The starting design is an antibody Fv modelled against small ribosomal subunit protein bS16. Its light-chain CDR-L1 lies along a target strand, while its heavy-chain CDR-H3 rests against neighbouring helices.

Target: MVVIRLARHGRKNFPFYKIVVSDSRFSVKKRFIERIGFFNPFSLVKEKKFNINIDRFQYWINKGAKPSDRTRNLISKFNSIDT

Starting design: VH: EVQLVESGGDLVKPGGSLKLSCAASGFTFSTYPMSWVRQTPDKRLEWVATILSKSGKAYYPDSVKGRFTISRDNAKNTLYLQMSSLKSEDSAMYYCARDQNILTKDGPYWGQGTLVTVSA VL: DIVMTQSPSSLTVTAGEKVTMSCTSSQSLYKPLFHINRLTWYQQKPGQPPKVLIYWAKTRDSGVPDRFTGSGSGTDFTLTISSVQAEDLAVYYCQNGIVRSSTFGGGTKLELK

The predicted pose of the binder on its target:
Amino acid sequence: MVVIRLARHGRKNFPFYKIVVSDSRFSVKKRFIERIGFFNPFSLVKEKKFNINIDRFQYWINKGAKPSDRTRNLISKFNSIDT
Amino acid sequence: EVQLVESGGDLVKPGGSLKLSCAASGFTFSTYPMSWVRQTPDKRLEWVATILSKSGKAYYPDSVKGRFTISRDNAKNTLYLQMSSLKSEDSAMYYCARDQNILTKDGPYWGQGTLVTVSA
Amino acid sequence: DIVMTQSPSSLTVTAGEKVTMSCTSSQSLYKPLFHINRLTWYQQKPGQPPKVLIYWAKTRDSGVPDRFTGSGSGTDFTLTISSVQAEDLAVYYCQNGIVRSSTFGGGTKLELK
């Protein structure tokens, strides 16, 4: 029911994603519980390309929220870089 | 229940070789980075090796690089440390450690250790 | 290498007292992509392996009593025990959790009067 997923924003060919906690029954663009980070694939600066508040991520996981596959893969990718 | 059980610690002569094993249970072994950490007789803690879950890439401090090899068998839920060219300063309690997986709510977890003594 | 410095090296206190110990690192442990400090606190009781108390500087591991609190950021970190119990007799270590250069502090020994 509660999910952590990417909400697409930006223009047609230049997406920007918010990492959001939402109810799976609603569109992430219109209604979400909390924004906990972002992914901007077109940023040239690493610190502006990806960001997640991991304390808030862990809080929602403890409440039973389910991260989407895309969200899990993104977090794992950037964790391996930020070592 | 998470368990890490180390084995293979022994008394060896300088220049000798030894292979440590760590049997893991109670968690999805293949998704966690794993490490070996040792505690020397003076109670200092030293990191020895890490192996990543996905890439299988390994990292070592200069003190053991070239002499020690960390490996894992995900099918057997087992972590290994192959030690060669052992020196007296390698004498320690060797701990198997499950490192944090950022996607889970778990902290690092350590086993009970296996004792390695290198003496003439 | 990142040098981890713990102080004091030992403490003697009475049960029920508040205890504070410090851990400093020679480089920042803050990782901005995840908004965390990669610092871990361990407790090692006599004859036992080290046990994780706190990871990411402030997050209490499962089953760790509320009296243990981690604080700090960047290079300066603190472990606080709000009311020391008899079972808290141990050596406390901090660890920089950066994979390629992980290092430990020298420990703070907690003794009870």
């Amino acid at each position: 029911m509660v999910v952590i997923r990417l909400a697409r924003h930006g223009r047609k060919n230049f997406p920007f994603y918010k990492i959001v906690v939402s109810d799976s029954r609603f569109s992430v663009k219109k209604r979400f519980i909390e924004r906990i980070g972002f992914f901007n694939p077109f940023s040239l600066v690493k610190e502006k390309k990806f960001n997640i508040n991991i304390d808030r991520f862990q809080y929602w996981i403890n409440k039973g929220a389910k991260p989407s596959d895309r969200t899990r893969n993104l977090i794992s990718k950037f964790n391996s870089i930020d070592t | 229940e998470v368990q890490l059980v180390e084995s293979g610690g022994d008394l060896v002569k300088p220049g000798g070789s030894l292979k440590l094993s760590c049997a893991a249970s109670g968690f999805t072994f293949s998704t966690y980075p794993m490490s070996w950490v040792r505690q020397t007789p003076d109670k200092r803690l030293e990191w020895v090796a890490t192996i990543l879950s996905k890439s299988g890439k390994a990292y070592y401090p200069d003190s053991v690089k070239g002499r020690f090899t960390i490996s894992r068998d995900n099918a057997k839920n087992t972590l290994y440390l192959q030690m060669s060219s052992l020196k007296s300063e390698d004498s320690a309690m060797y701990y198997c450690a499950r490192d944090q997986n950022i996607l889970t709510k778990d902290g690092p977890y350590w086993g009970q250790g296996t004792l390695v003594t290198v003496s003439a | 290498d990142i040098v981890m410095t713990q102080s004091p090296s030992s403490l003697t206190v009475t049960a029920g007292e508040k205890v504070t110990m410090s851990c400093t690192s020679s480089q920042s442990l803050y990782k901005p992509l995840f908004h965390i400090n990669r610092l871990t606190w361990y407790q090692q009781k006599p004859g036992q392996p080290p046990k994780v108390l706190i990871y990411w500087a402030k997050t209490r591991d499962s089953g760790v009593p509320d009296r243990f609190t981690g604080s700090g950021s960047g290079t300066d970190f603190t472990l606080t025990i709000s009311s020391v119990q008899a079972e808290d007799l141990a050596v406390y270590y901090c660890q920089n959790g950066i994979v390629r250069s992980s290092t430990f502090g020298g420990g703070t020994k907690l003794e009870l009067k």

Numbering is sequential along each chain; binder residues are labelled heavy or light, and all others are the target's. Every structure and change in binding described here comes from prediction, not measurement.

Light L33 and light F34 form backbone hydrogen bonds with target I52 and I54, and the phenyl ring nestles among F50, I52, I54, I75 and F78. Heavy I102 touches target I54 and N79, while heavy L103 meets F57, R72 and I75. This is the first working design.

## Candidate 1

Heavy L103->V / heavy D106->S / light L33->S is predicted to be tolerated, with no advantage, so the working design stays. Valine keeps I75 but gives up F57 and R72. Light S33 loses K46, F78 and D82, yet preserves the backbone pairing with I52 and hydrogen-bonds to the F50 backbone, which may compensate. Heavy position 106 makes no steady contact either way.

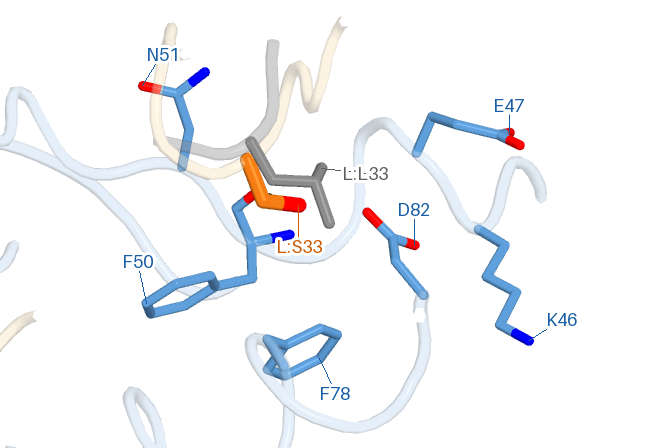
Light L33->S near target K46, F50, F78 and D82, with the old side chain gray, the new one orange and target residues blue. These views use one predicted model apiece and draw its polar contacts as dashes; a bond that most other predictions lack is treated as absent in the text.

## Candidate 2

Heavy I102->L / heavy L103->E / light I36->T brings a large predicted loss. No reliable pose emerges. A carboxylate may be unwelcome beside F57 and I75, but both replaced isoleucines touched I54, so the cause cannot be isolated.

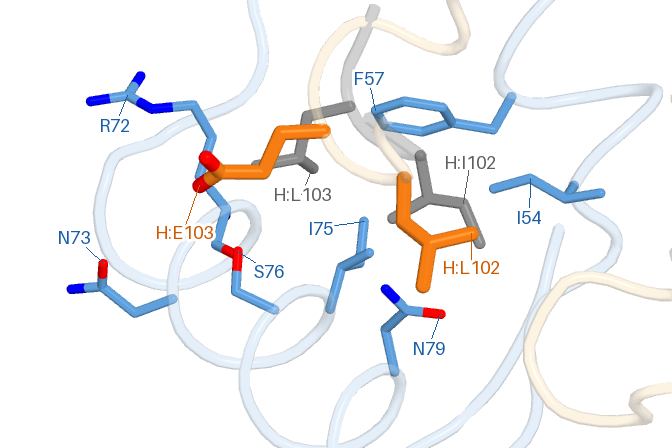
Heavy I102->L / heavy L103->E laid onto the earlier pose, beside target I54, F57, R72 and I75.

## Candidate 3

Light L33->I / light F34->L / light I36->V is predicted to destabilize the complex. The side chains remain hydrophobic, yet the binder's placement becomes uncertain. Leucine possibly fills the space around F50, I52 and F78 less well than a flat ring.

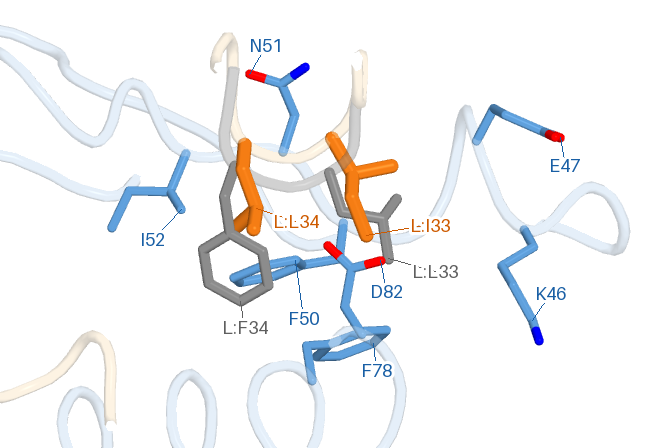
Light L33->I / light F34->L beside target F50, I52 and F78.

## Candidate 4

Heavy I102->H / heavy L103->E / light L33->A is predicted to be severely damaging. The model finds no dependable arrangement. Polar groups replace the heavy-chain hydrocarbon that covered I54, F57 and I75, and stripping water from them is plausibly costly.

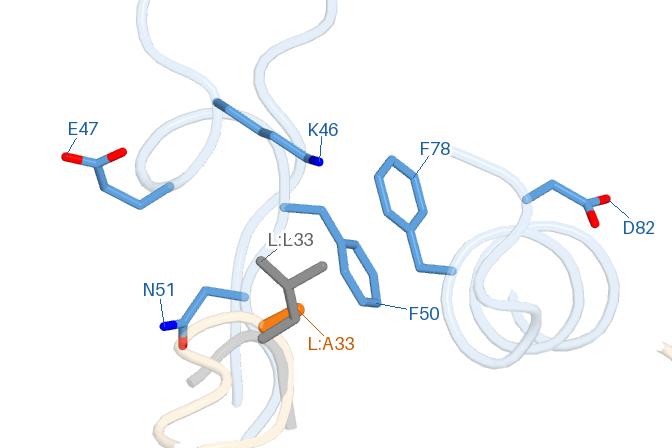
Light L33->A near target K46, F50 and F78.

## Candidate 5

For light L33->G / light F34->H / light I36->L, the predicted loss is large. With the pose unresolved, explanations are tentative: glycine may loosen the segment paired with I52, and histidine brings polar nitrogens to a site phenylalanine filled with carbon.

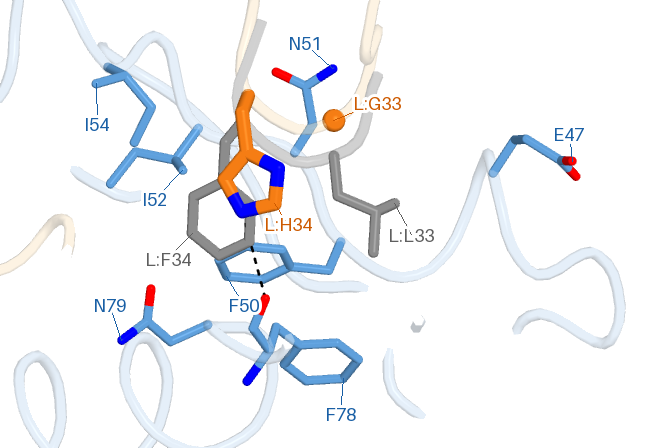
Light L33->G / light F34->H beside target F50, I52, I54 and F78.

## Candidate 6

Heavy T31->E / heavy L103->V is predicted to destabilize the complex greatly, leaving no trustworthy pose. Heavy T31 had no steady contact, and the same valine was tolerated alongside other edits in candidate 1. The contacts do not explain this result.

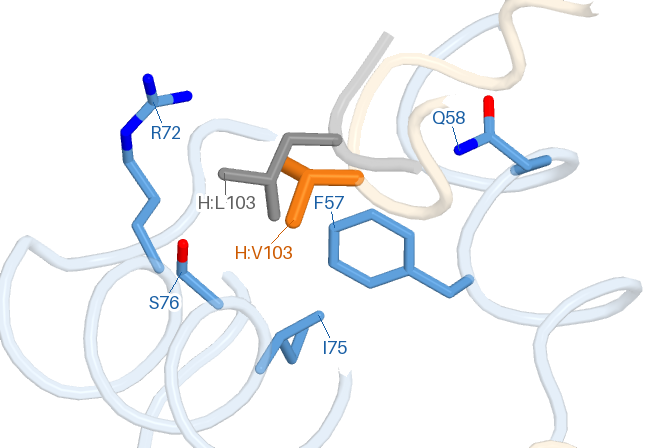
Heavy L103->V near target F57, R72 and I75.

## Candidate 7

Heavy T31->E / light P32->S / light L33->S yields a predicted gain and becomes the working design. The serines retain the backbone hydrogen bonds to N51 and I52, although the leucine's packing disappears. Light K31 gains a hydrogen bond to the N79 backbone, light R38 loses its bond to N79, and light F34 slips away from D82 and its packing against I54. Heavy E31 has no steady partner. This stretch seems to depend mainly on its backbone, though no single edit can be credited.

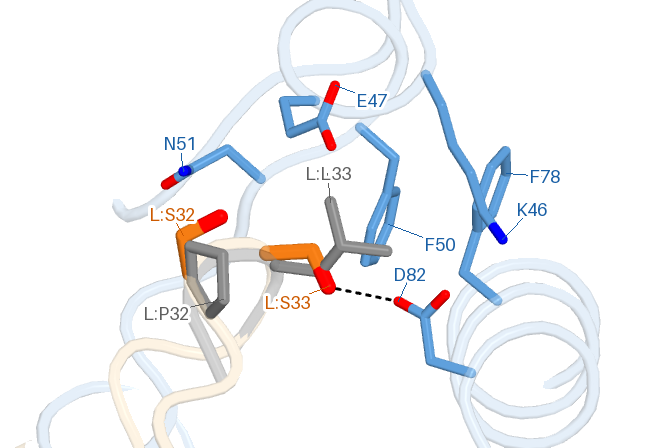
Light P32->S / light L33->S beside target F50, N51 and F78.

## Candidate 8

Light S33->A / light F34->E / light I98->T produces a large predicted loss. The backbone pairing survives, but the pose shifts, and glutamate touches I54 while abandoning F50, I52, I75, F78 and N79. Light position 98 loses a marginal contact with T83. Vacating the hydrophobic pocket is the likeliest cost.

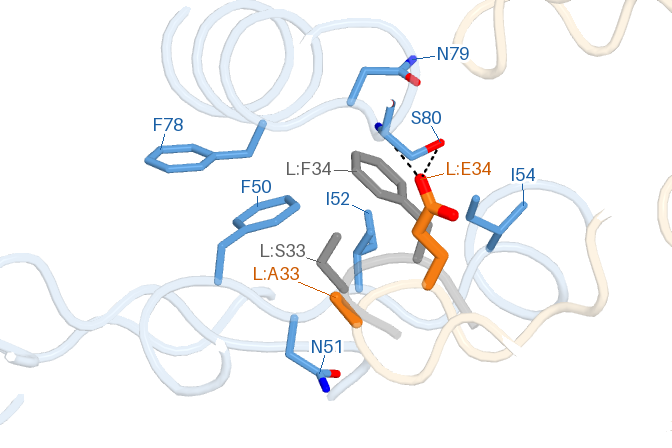
Light S33->A / light F34->E among target F50, I52, I54 and F78.

## Candidate 9

Heavy I102->P / light I36->P is predicted to be highly damaging. Both isoleucines lay against I54, and the heavy one made a backbone hydrogen bond to Q58. Proline restricts the backbone and lacks an amide hydrogen, so either loop may distort, although no reliable pose is available to show it.

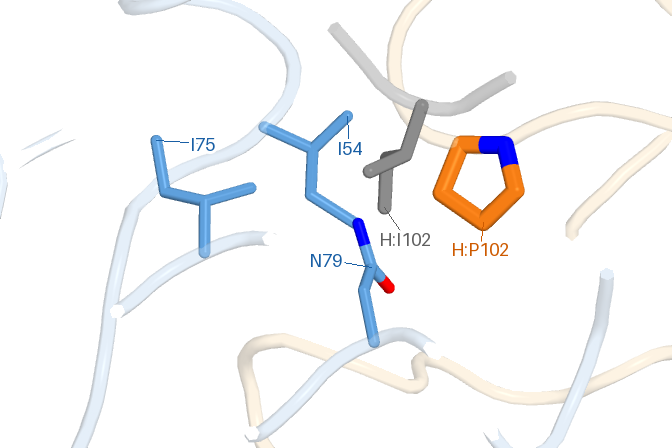
Heavy I102->P near target I54, I75 and N79.

## Candidate 10

A large predicted loss follows heavy I102->Q / light F34->W. Glutamine trades packing against I54 and N79 for a hydrogen bond to S80. Tryptophan keeps the pocket contacts and adds I54 and S80, while light K31 loses its bond to N79. The added contacts may fail to repay lost heavy-chain packing, or the bigger ring may fit with strain.

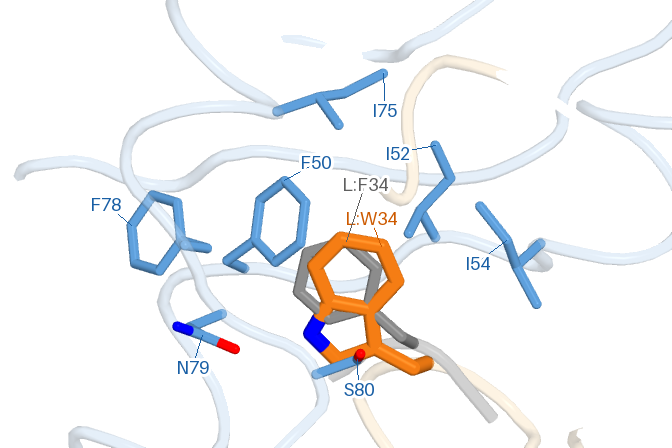
Light F34->W among target F50, I52, I75, F78 and S80.

## Candidate 11

Heavy I102->V / heavy T104->V is predicted to be advantageous, and both edits are carried forward. Heavy V102 retains I54, N79 and the backbone bond to Q58. Heavy V104 makes its own backbone hydrogen bond to Q58, which threonine only grazed, and light F34 regains its packing against I54. The two β-branched valines may seat the loop more snugly against the helix.

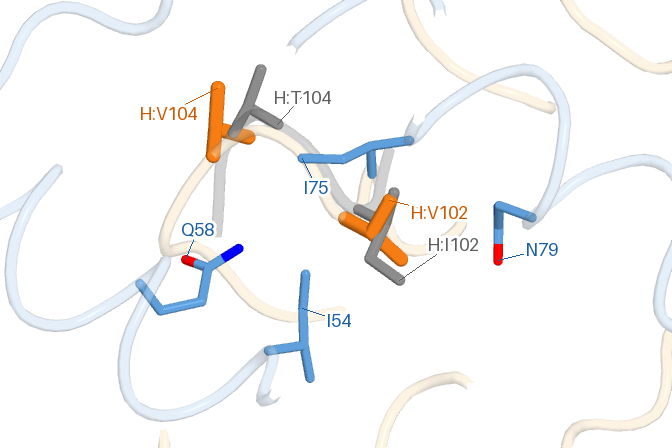
Heavy I102->V / heavy T104->V beside target I54, Q58 and N79.

## Candidate 12

Light F34->Y / light H35->N / light R38->S is predicted to destabilize the complex sharply. No convincing pose remains. Tyrosine may bury an unsatisfied hydroxyl, but the edits also replace the histidine that hydrogen-bonded to N51 and touched N53, and the arginine that brushed T83.

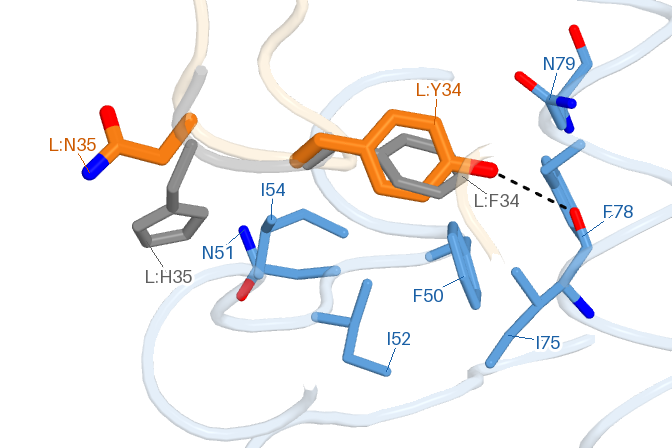
Light F34->Y / light H35->N near target F50, N51, I52 and F78.

## Candidate 13

Heavy K105->R / light D61->N is predicted to be neutral and is not adopted. Arginine keeps N62 but loses the lysine's packing and backbone bond with Q58. Light position 61 has no steady contact before or after, while light V99 picks up T83, perhaps offsetting the loss.

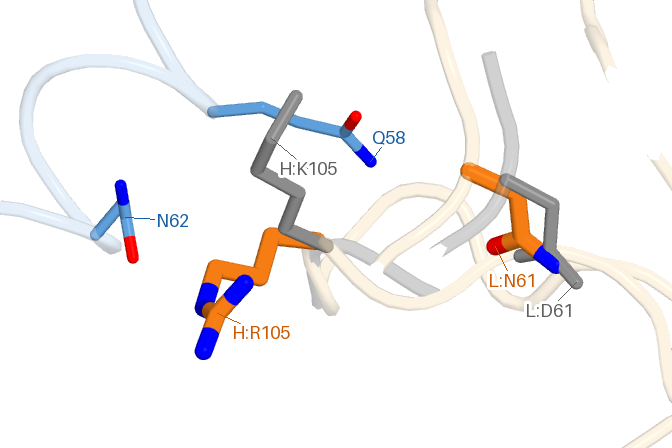
Heavy K105->R / light D61->N with target Q58 and N62.

## Candidate 14

Heavy N101->M / light F34->L gives a large predicted loss. The binder can no longer be placed with confidence. Heavy N101 had no steady contact, so suspicion falls on removing the aromatic ring, as in candidate 3, although methionine could also disturb CDR-H3.

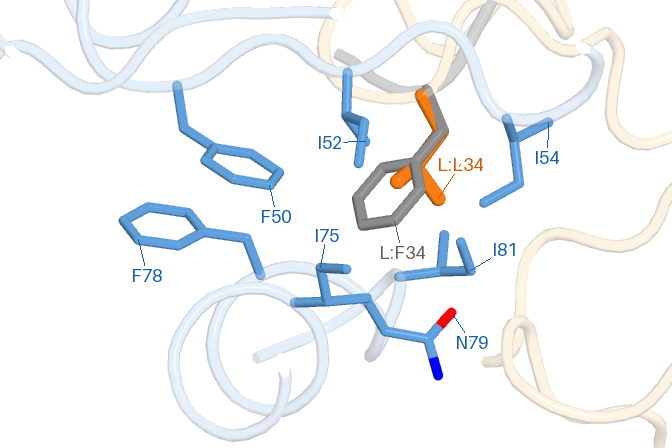
Light F34->L among target F50, I52, I54, I75 and F78.

## Candidate 15

Heavy K54->S / light I36->S is predicted to stabilize the complex, and both edits enter the working design. The heavy serine drops faint contacts with N73 and S76, and the light serine only skims target I54. Elsewhere, heavy V102 reaches I75, light K31 settles against N79, and light R38 recovers its hydrogen bond to N79. Trimming these side chains may let their neighbours fit more closely.

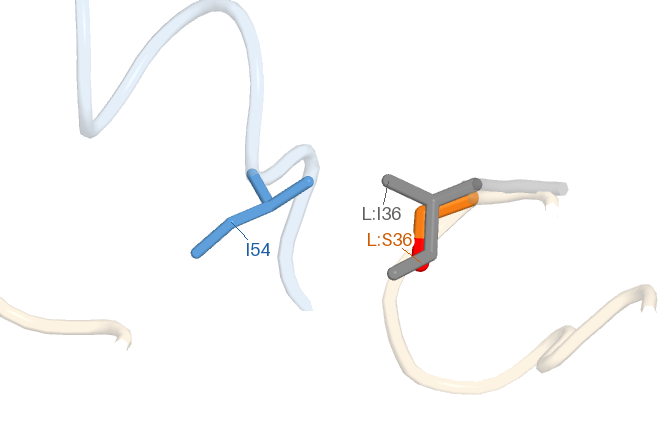
Light I36->S beside target I54.

## What the target asks for

Candidate 15 is the best design overall, with a large predicted gain over the start. It carries heavy T31->E / heavy K54->S / heavy I102->V / heavy T104->V and light P32->S / light L33->S / light I36->S.

Final design: VH: EVQLVESGGDLVKPGGSLKLSCAASGFTFSEYPMSWVRQTPDKRLEWVATILSSSGKAYYPDSVKGRFTISRDNAKNTLYLQMSSLKSEDSAMYYCARDQNVLVKDGPYWGQGTLVTVSA VL: DIVMTQSPSSLTVTAGEKVTMSCTSSQSLYKSSFHSNRLTWYQQKPGQPPKVLIYWAKTRDSGVPDRFTGSGSGTDFTLTISSVQAEDLAVYYCQNGIVRSSTFGGGTKLELK

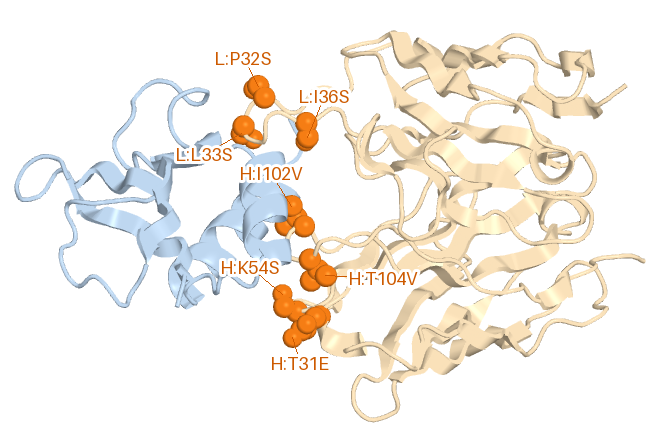
The final complex, with the target pale blue, the binder pale orange and side chains that differ from the start as orange spheres.

The predictions favor a CDR-L1 that pairs its backbone with target I52 and I54 and places light F34 in the adjoining hydrophobic pocket. Every candidate replacing that phenylalanine fares worse, whether with an aliphatic, polar, charged or larger aromatic residue, though always alongside other edits. Serine suffices at light positions 32, 33 and 36. Around this core, light H35 and light R38 hydrogen-bond to N51 and N79, light W56 covers I54 and Q58, and light K58 forms a salt bridge with D55.

In CDR-H3, they favor a β-branched hydrophobic residue at heavy 102, an aliphatic one at heavy 103 against I75, and backbone hydrogen bonds to Q58, as made by heavy V102, V104 and K105. With the same caution about combined edits, they argue against polar side chains at heavy 102, glutamate at heavy 103, and proline at heavy 102 or light 36.